# Minibinder variants against the Leptospira anti-sigma factor antagonist

Target sequence: MSGKERVVISLNYEVLNGDHENLRAFLNSHLEGSPSLVVLDLQEVQVLTSIALGALVAFANRLRSQGTRLETVNVSPKLLEIIKIVSLDQTLGIR

Starting binder sequence: SLEELLEYLMDLARHFVENTYGTEVRSVRIEREPDDPSRYRIYLTDADGREYVMKANLAPYLAQ

Every structure and every effect on binding described here was computed, not measured.

## Helix 1 and strand 3

The first candidate swapped H15M in the binder's helix 1 and K55I in its strand 3. H15 had rested against target I51, while K55 only grazed target I85 and V86. The pair was predicted to weaken binding greatly relative to the template (the best design so far, here the starting one). No reliable bound arrangement emerged, so contacts could not explain the loss, and neither swap was kept.

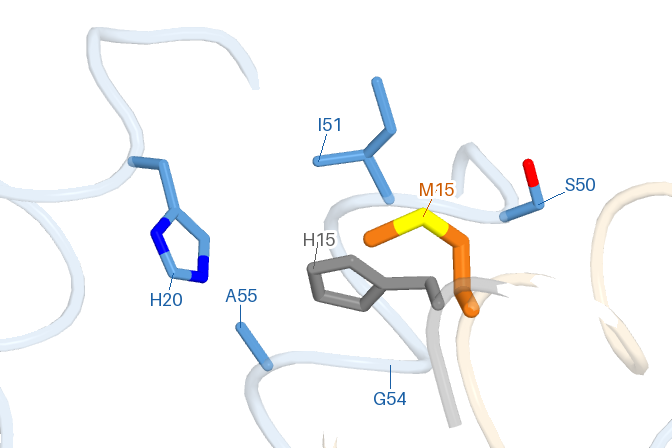
H15M beside target H20, S50, I51, G54 and A55, with the old side chain in gray, the new one in orange and target residues in blue. In every panel, a dashed line is a polar contact in that particular model; the discussion ignores those that don't recur across predictions.

D11T and N19S changed two helix 1 residues in light contact, D11 with target S50 and N19 with target H20 and A58. With both in place, the modelled binder appeared to underperform the template. T11 settled against target S50, but S19 kept only a faint touch on target A58. Serine may have been too short for this site, although its effect was not isolated.

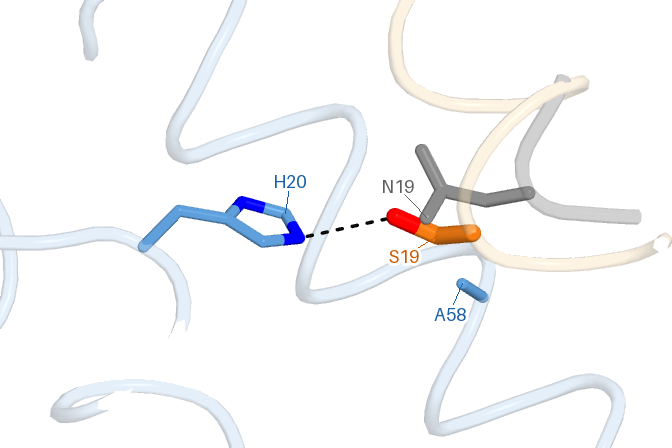
N19S with target H20 and A58.

L9V shortened a helix 1 side chain that lay against target I85, and K55V replaced the lysine skirting target I85 and V86. The predicted call was far worse. The binder could not be placed with confidence, leaving no contacts to interpret. Both candidates with a β-branched hydrophobic residue at position 55 had now fared badly, but each carried a second swap.

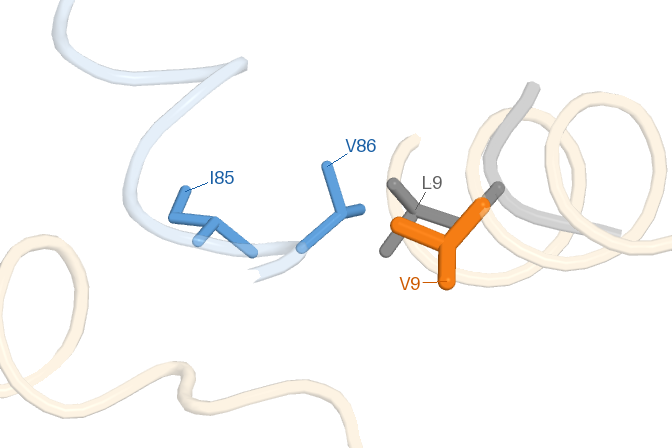
L9V with target I85 and V86.

N19M and T20N altered neighbors on helix 1, where N19 had brushed target H20 and A58, and T20 had brushed target N61. The predicted interface was plausibly far more stable, and this candidate became the template. M19 lay against target H20, I51 and A55, N20 hydrogen-bonded to target N61, and binder F16 gained contact with target A58. Methionine's long, flexible side chain probably covered a largely nonpolar patch that asparagine could not, though the hydrogen bond may also have helped.

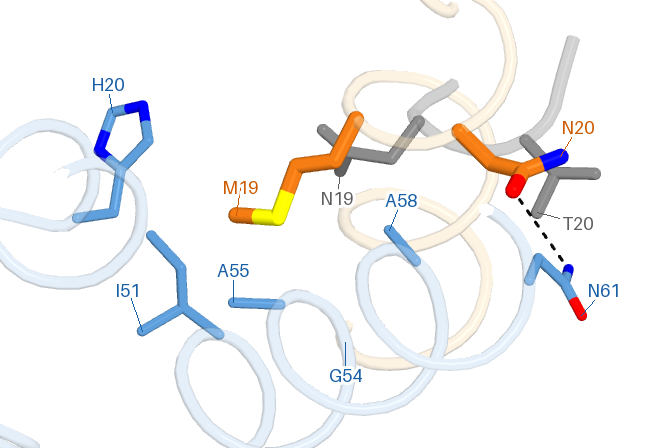
N19M and T20N with target H20, I51, G54, A55, A58 and N61.

A56S and N57M fell in strand 3. A56 had lightly touched target I85 and V86, and the backbone of N57 had hydrogen-bonded to that of target I85. Computed against the template, the outcome was strongly negative for binding, with no dependable pose. A backbone bond needs no particular side chain, so the swaps may instead have disturbed the shape or position of the strand.

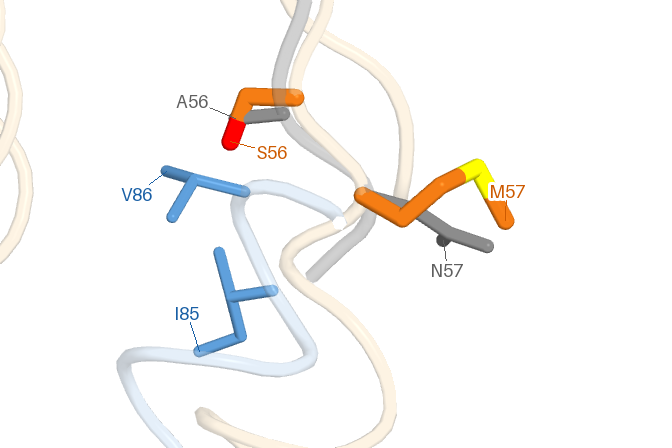
N57M and A56S, laid onto the earlier design's pose, with target I85 and V86.

F16I replaced a helix 1 aromatic ring that sat against target V57 and A58. The predicted binding verdict was favorable, and the swap joined the template. I16 kept the contact with target V57, while binder N20 gained packing against target N61 and binder M54 against target V86. The smaller hydrophobic side chain may have let the surrounding interface seat more closely.

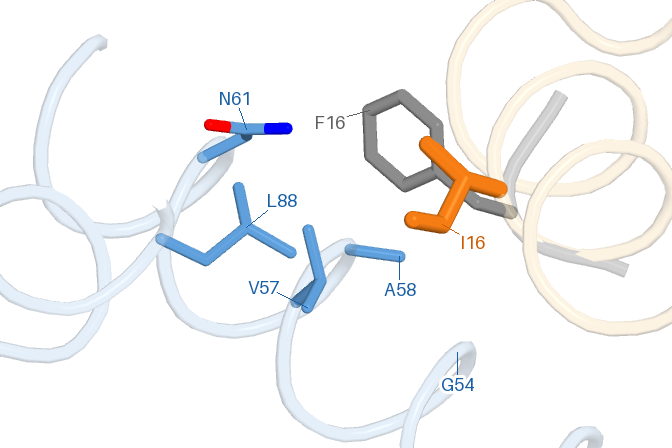
F16I with target G54, V57, A58, N61 and L88.

## Helices 1 and 2 near target S50 and E81

D11E lengthened an acidic residue that grazed target S50, and P60I replaced a helix 2 proline that grazed target E81. Together they left predicted binding essentially unchanged and were not carried forward. Both new residues stayed just as loosely engaged, suggesting that neither added anything to the interface.

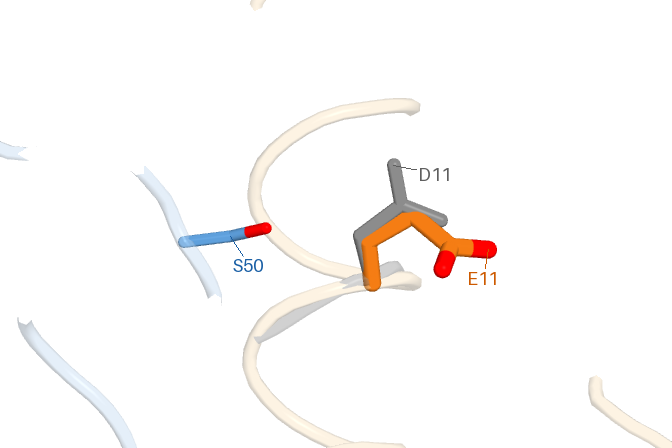
D11E with target S50.

Y8Q and Y61R exchanged two binder tyrosines. Y8, in helix 1, had hydrogen-bonded to the backbone of target L48 and nestled against target T49, S50 and I82. Y61, in helix 2, had only skimmed target E81 and I85. With these swaps, the binder was predicted to underperform the template. Q8 retained just a slight touch on target S50. R61 formed a salt bridge with target E81, but binder Q64 lost its hydrogen bond to that residue. The new charge pair apparently did not make up for the losses.

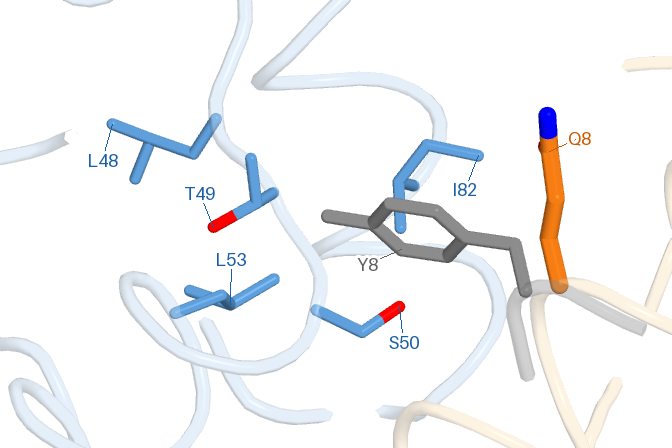
Y8Q with target L48, T49, S50, L53 and I82.

Y8L removed the same ring from target L48, T49, S50 and I82, while M19Q replaced the methionine lying on target H20, I51 and A55. The computed call was far worse. L8 held on to target I82 alone. Q19 contacted target H20, G54 and A55 and hydrogen-bonded to the backbone of target I51 and A55, and binder D11 gained a hydrogen bond to target S50. These polar contacts, which must compete with water, probably could not repay what was lost, though the cost could not be assigned to one swap.

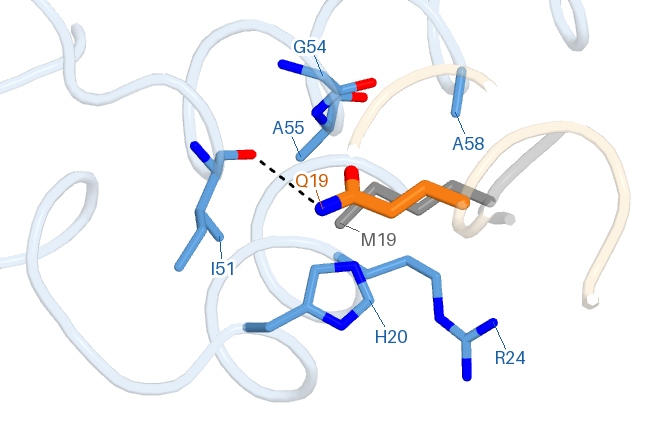
M19Q with target H20, R24, I51, G54, A55 and A58.

Y8E changed only the tyrosine that bonded to target L48 and leaned on target T49, S50 and I82. The modelled interface was plausibly far less stable. E8 scarcely reached target S50 and I82. Binder D11 again bonded to target S50, and binder N20 shifted its packing from target N61 to A58. As a lone swap, this tied the loss to position 8, most likely because glutamate offers neither a broad ring nor a hydroxyl to donate a hydrogen bond.

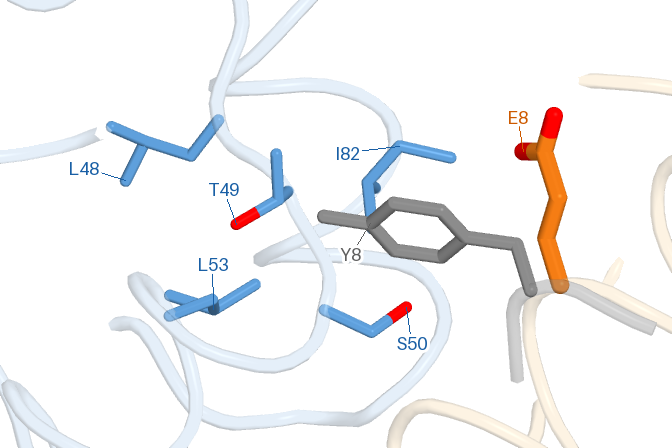
Y8E with target L48, T49, S50, L53 and I82.

## The helix 1 face and nearby positions

N20T restored the starting threonine where asparagine had packed against and hydrogen-bonded to target N61, and P60N replaced the proline at the fringe of target E81. Computed against the template, the outcome was positive for binding, and both swaps were kept. T20 made the same kinds of contact with target N61, while N60 had no lasting contact with the target, so the contacts did not explain the gain. The result did suggest that M19 had been the main contributor in the earlier N19M and T20N pair.

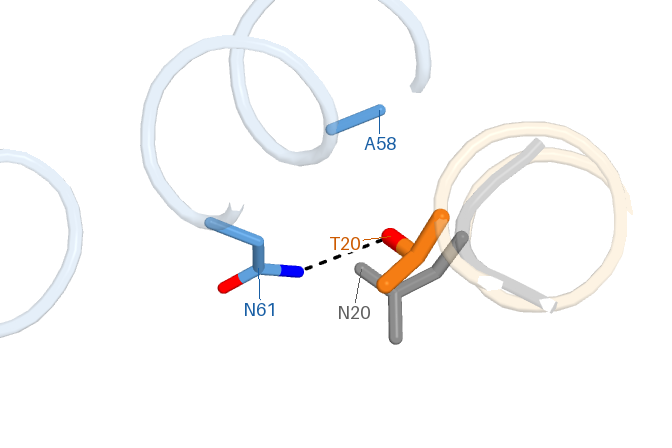
N20T with target A58 and N61.

I16K put a charge where isoleucine met target V57, and M54A trimmed the strand 3 residue resting on target V86. The predicted verdict on binding was unfavorable. K16 still reached target V57, but A54 made no stable contact. A charge beside a nonpolar surface, the loss of methionine's packing, or both could have been responsible.

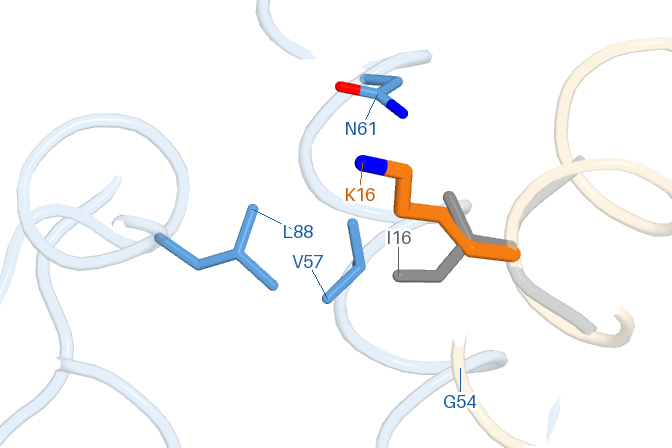
I16K with target G54, V57, N61 and L88.

L9I moved the branch point of the side chain that lay against target I85. It left predicted binding about the same, and the template kept leucine. I9 leaned on target V86 instead, apparently trading one hydrophobic contact for a comparable one.

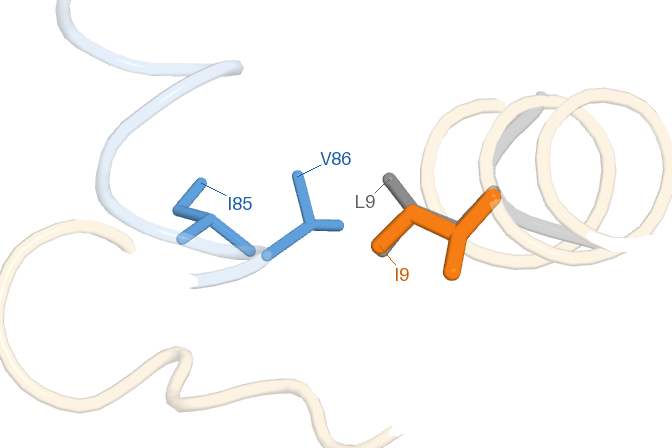
L9I with target I85 and V86.

H15M, this time alone, replaced a histidine that now touched target S50 and I51. With it in place, the modelled binder appeared to match the template, which stayed as it was. M15 packed only against target I51, and binder M19 lost its own contact with that residue. This tolerance pointed to K55I as the likelier problem in the first candidate, although the template had changed since then.

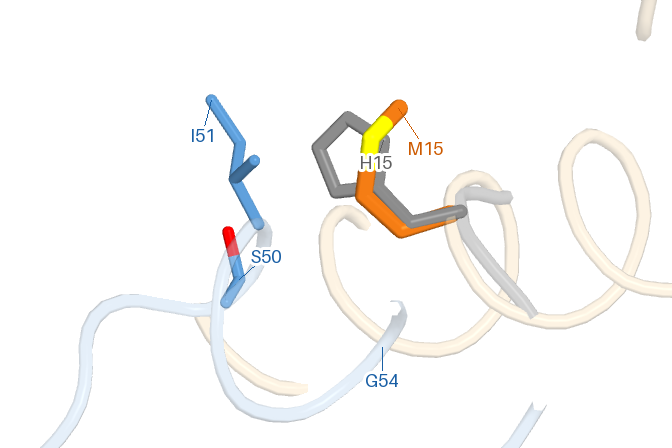
H15M with target S50, I51 and G54.

H15Y put a larger ring in place of the same histidine over target S50 and I51. The predicted call was no real difference, and histidine stayed. Y15 preserved both contacts. Position 15 seemed to accept various sizeable side chains that could cover target I51.

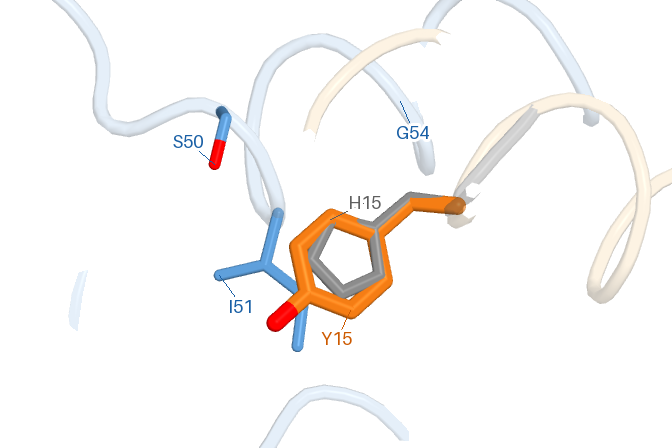
H15Y with target S50, I51 and G54.

## Around target E81, I82 and I85

A56G and Y61E changed two lightly engaged residues, A56 near target I85 and V86, and Y61 near target E81 and I85. The computed interface was plausibly much less stable. G56 grazed target I85 and S87, and E61 lay against target I85. Binder L5 and L12 gained contacts with target I85 and S50 respectively, and binder L9 moved from target I85 to V86. Meanwhile, binder M54 lost target V86 and binder Q64 lost its bond to target E81. Glycine may have loosened the strand, or the new glutamate may have repelled target E81.

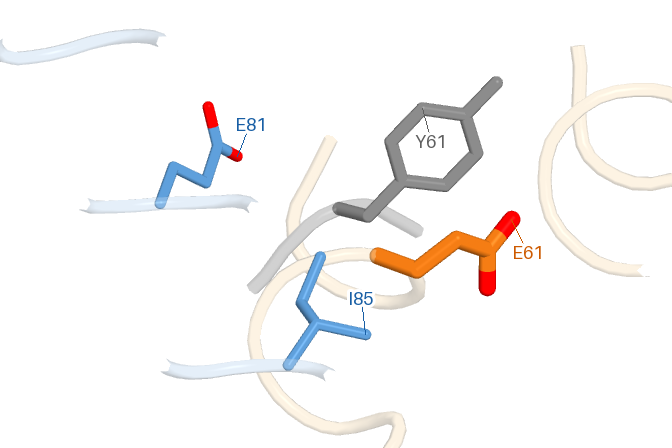
Y61E with target E81 and I85.

Y8I replaced the tyrosine engaging target L48, T49, S50 and I82, and Y61F took the hydroxyl off the one skimming target E81 and I85. Against the template, the computed outcome was strongly negative for binding. I8 only brushed target S50, and F61 only brushed target E81. Binder L5, D11 and M19 picked up contacts with target I85, S50 and G54 respectively. Given the other swaps at position 8, losing Y8 was the likeliest cause, though Y61F was never tested alone.

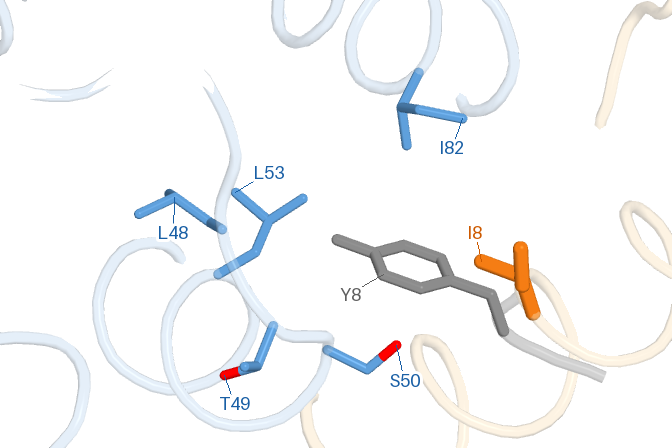
Y8I with target L48, T49, S50, L53 and I82.

## The whole interface

The best design overall was the template formed by N20T and P60N: SLEELLEYLMDLARHIVEMTYGTEVRSVRIEREPDDPSRYRIYLTDADGREYVMKANLANYLAQ

It differed from the start by F16I, N19M and P60N, since position 20 had returned to threonine. It was predicted to bind far better than the starting binder, and its interface was modelled with confidence.

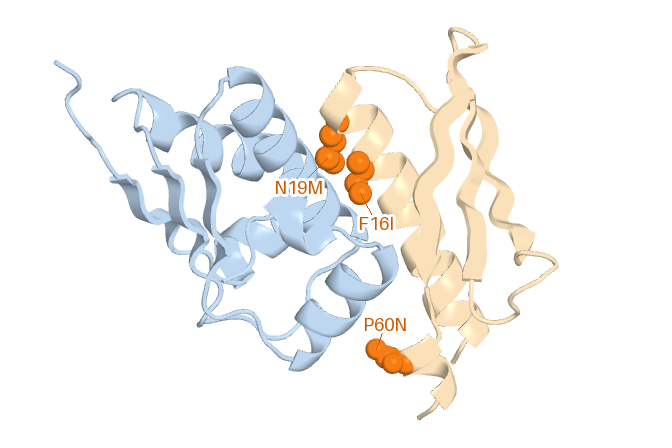
The final complex, with the target in pale blue, the binder in pale orange and the side chains that differ from the start as orange spheres.

The predictions favored a binder whose helix 1 laid mostly hydrophobic side chains along the target's helices. Position 8 called for tyrosine, which combined ring packing with a hydrogen bond to the backbone of target L48. Leucine or isoleucine suited position 9, near target I85 and V86, and binder L12, never varied, covered target L53 and V86. Histidine, methionine and tyrosine served equally at position 15. Isoleucine was preferred to phenylalanine at position 16, against target V57. Methionine was favored at position 19, across target H20, I51 and A55, with a small polar residue at position 20 to bond to target N61.

Outside that helix, binder M54 covered target V86, the backbone of binder N57 paired with target I85, and binder Q64 bonded to target E81. The predictions argued most clearly against replacing Y8. On the weaker evidence of paired swaps, they also discouraged a charge at position 16, a polar residue at 19, an acid at 61 near target E81, and changes to strand 3 from position 54 to 57.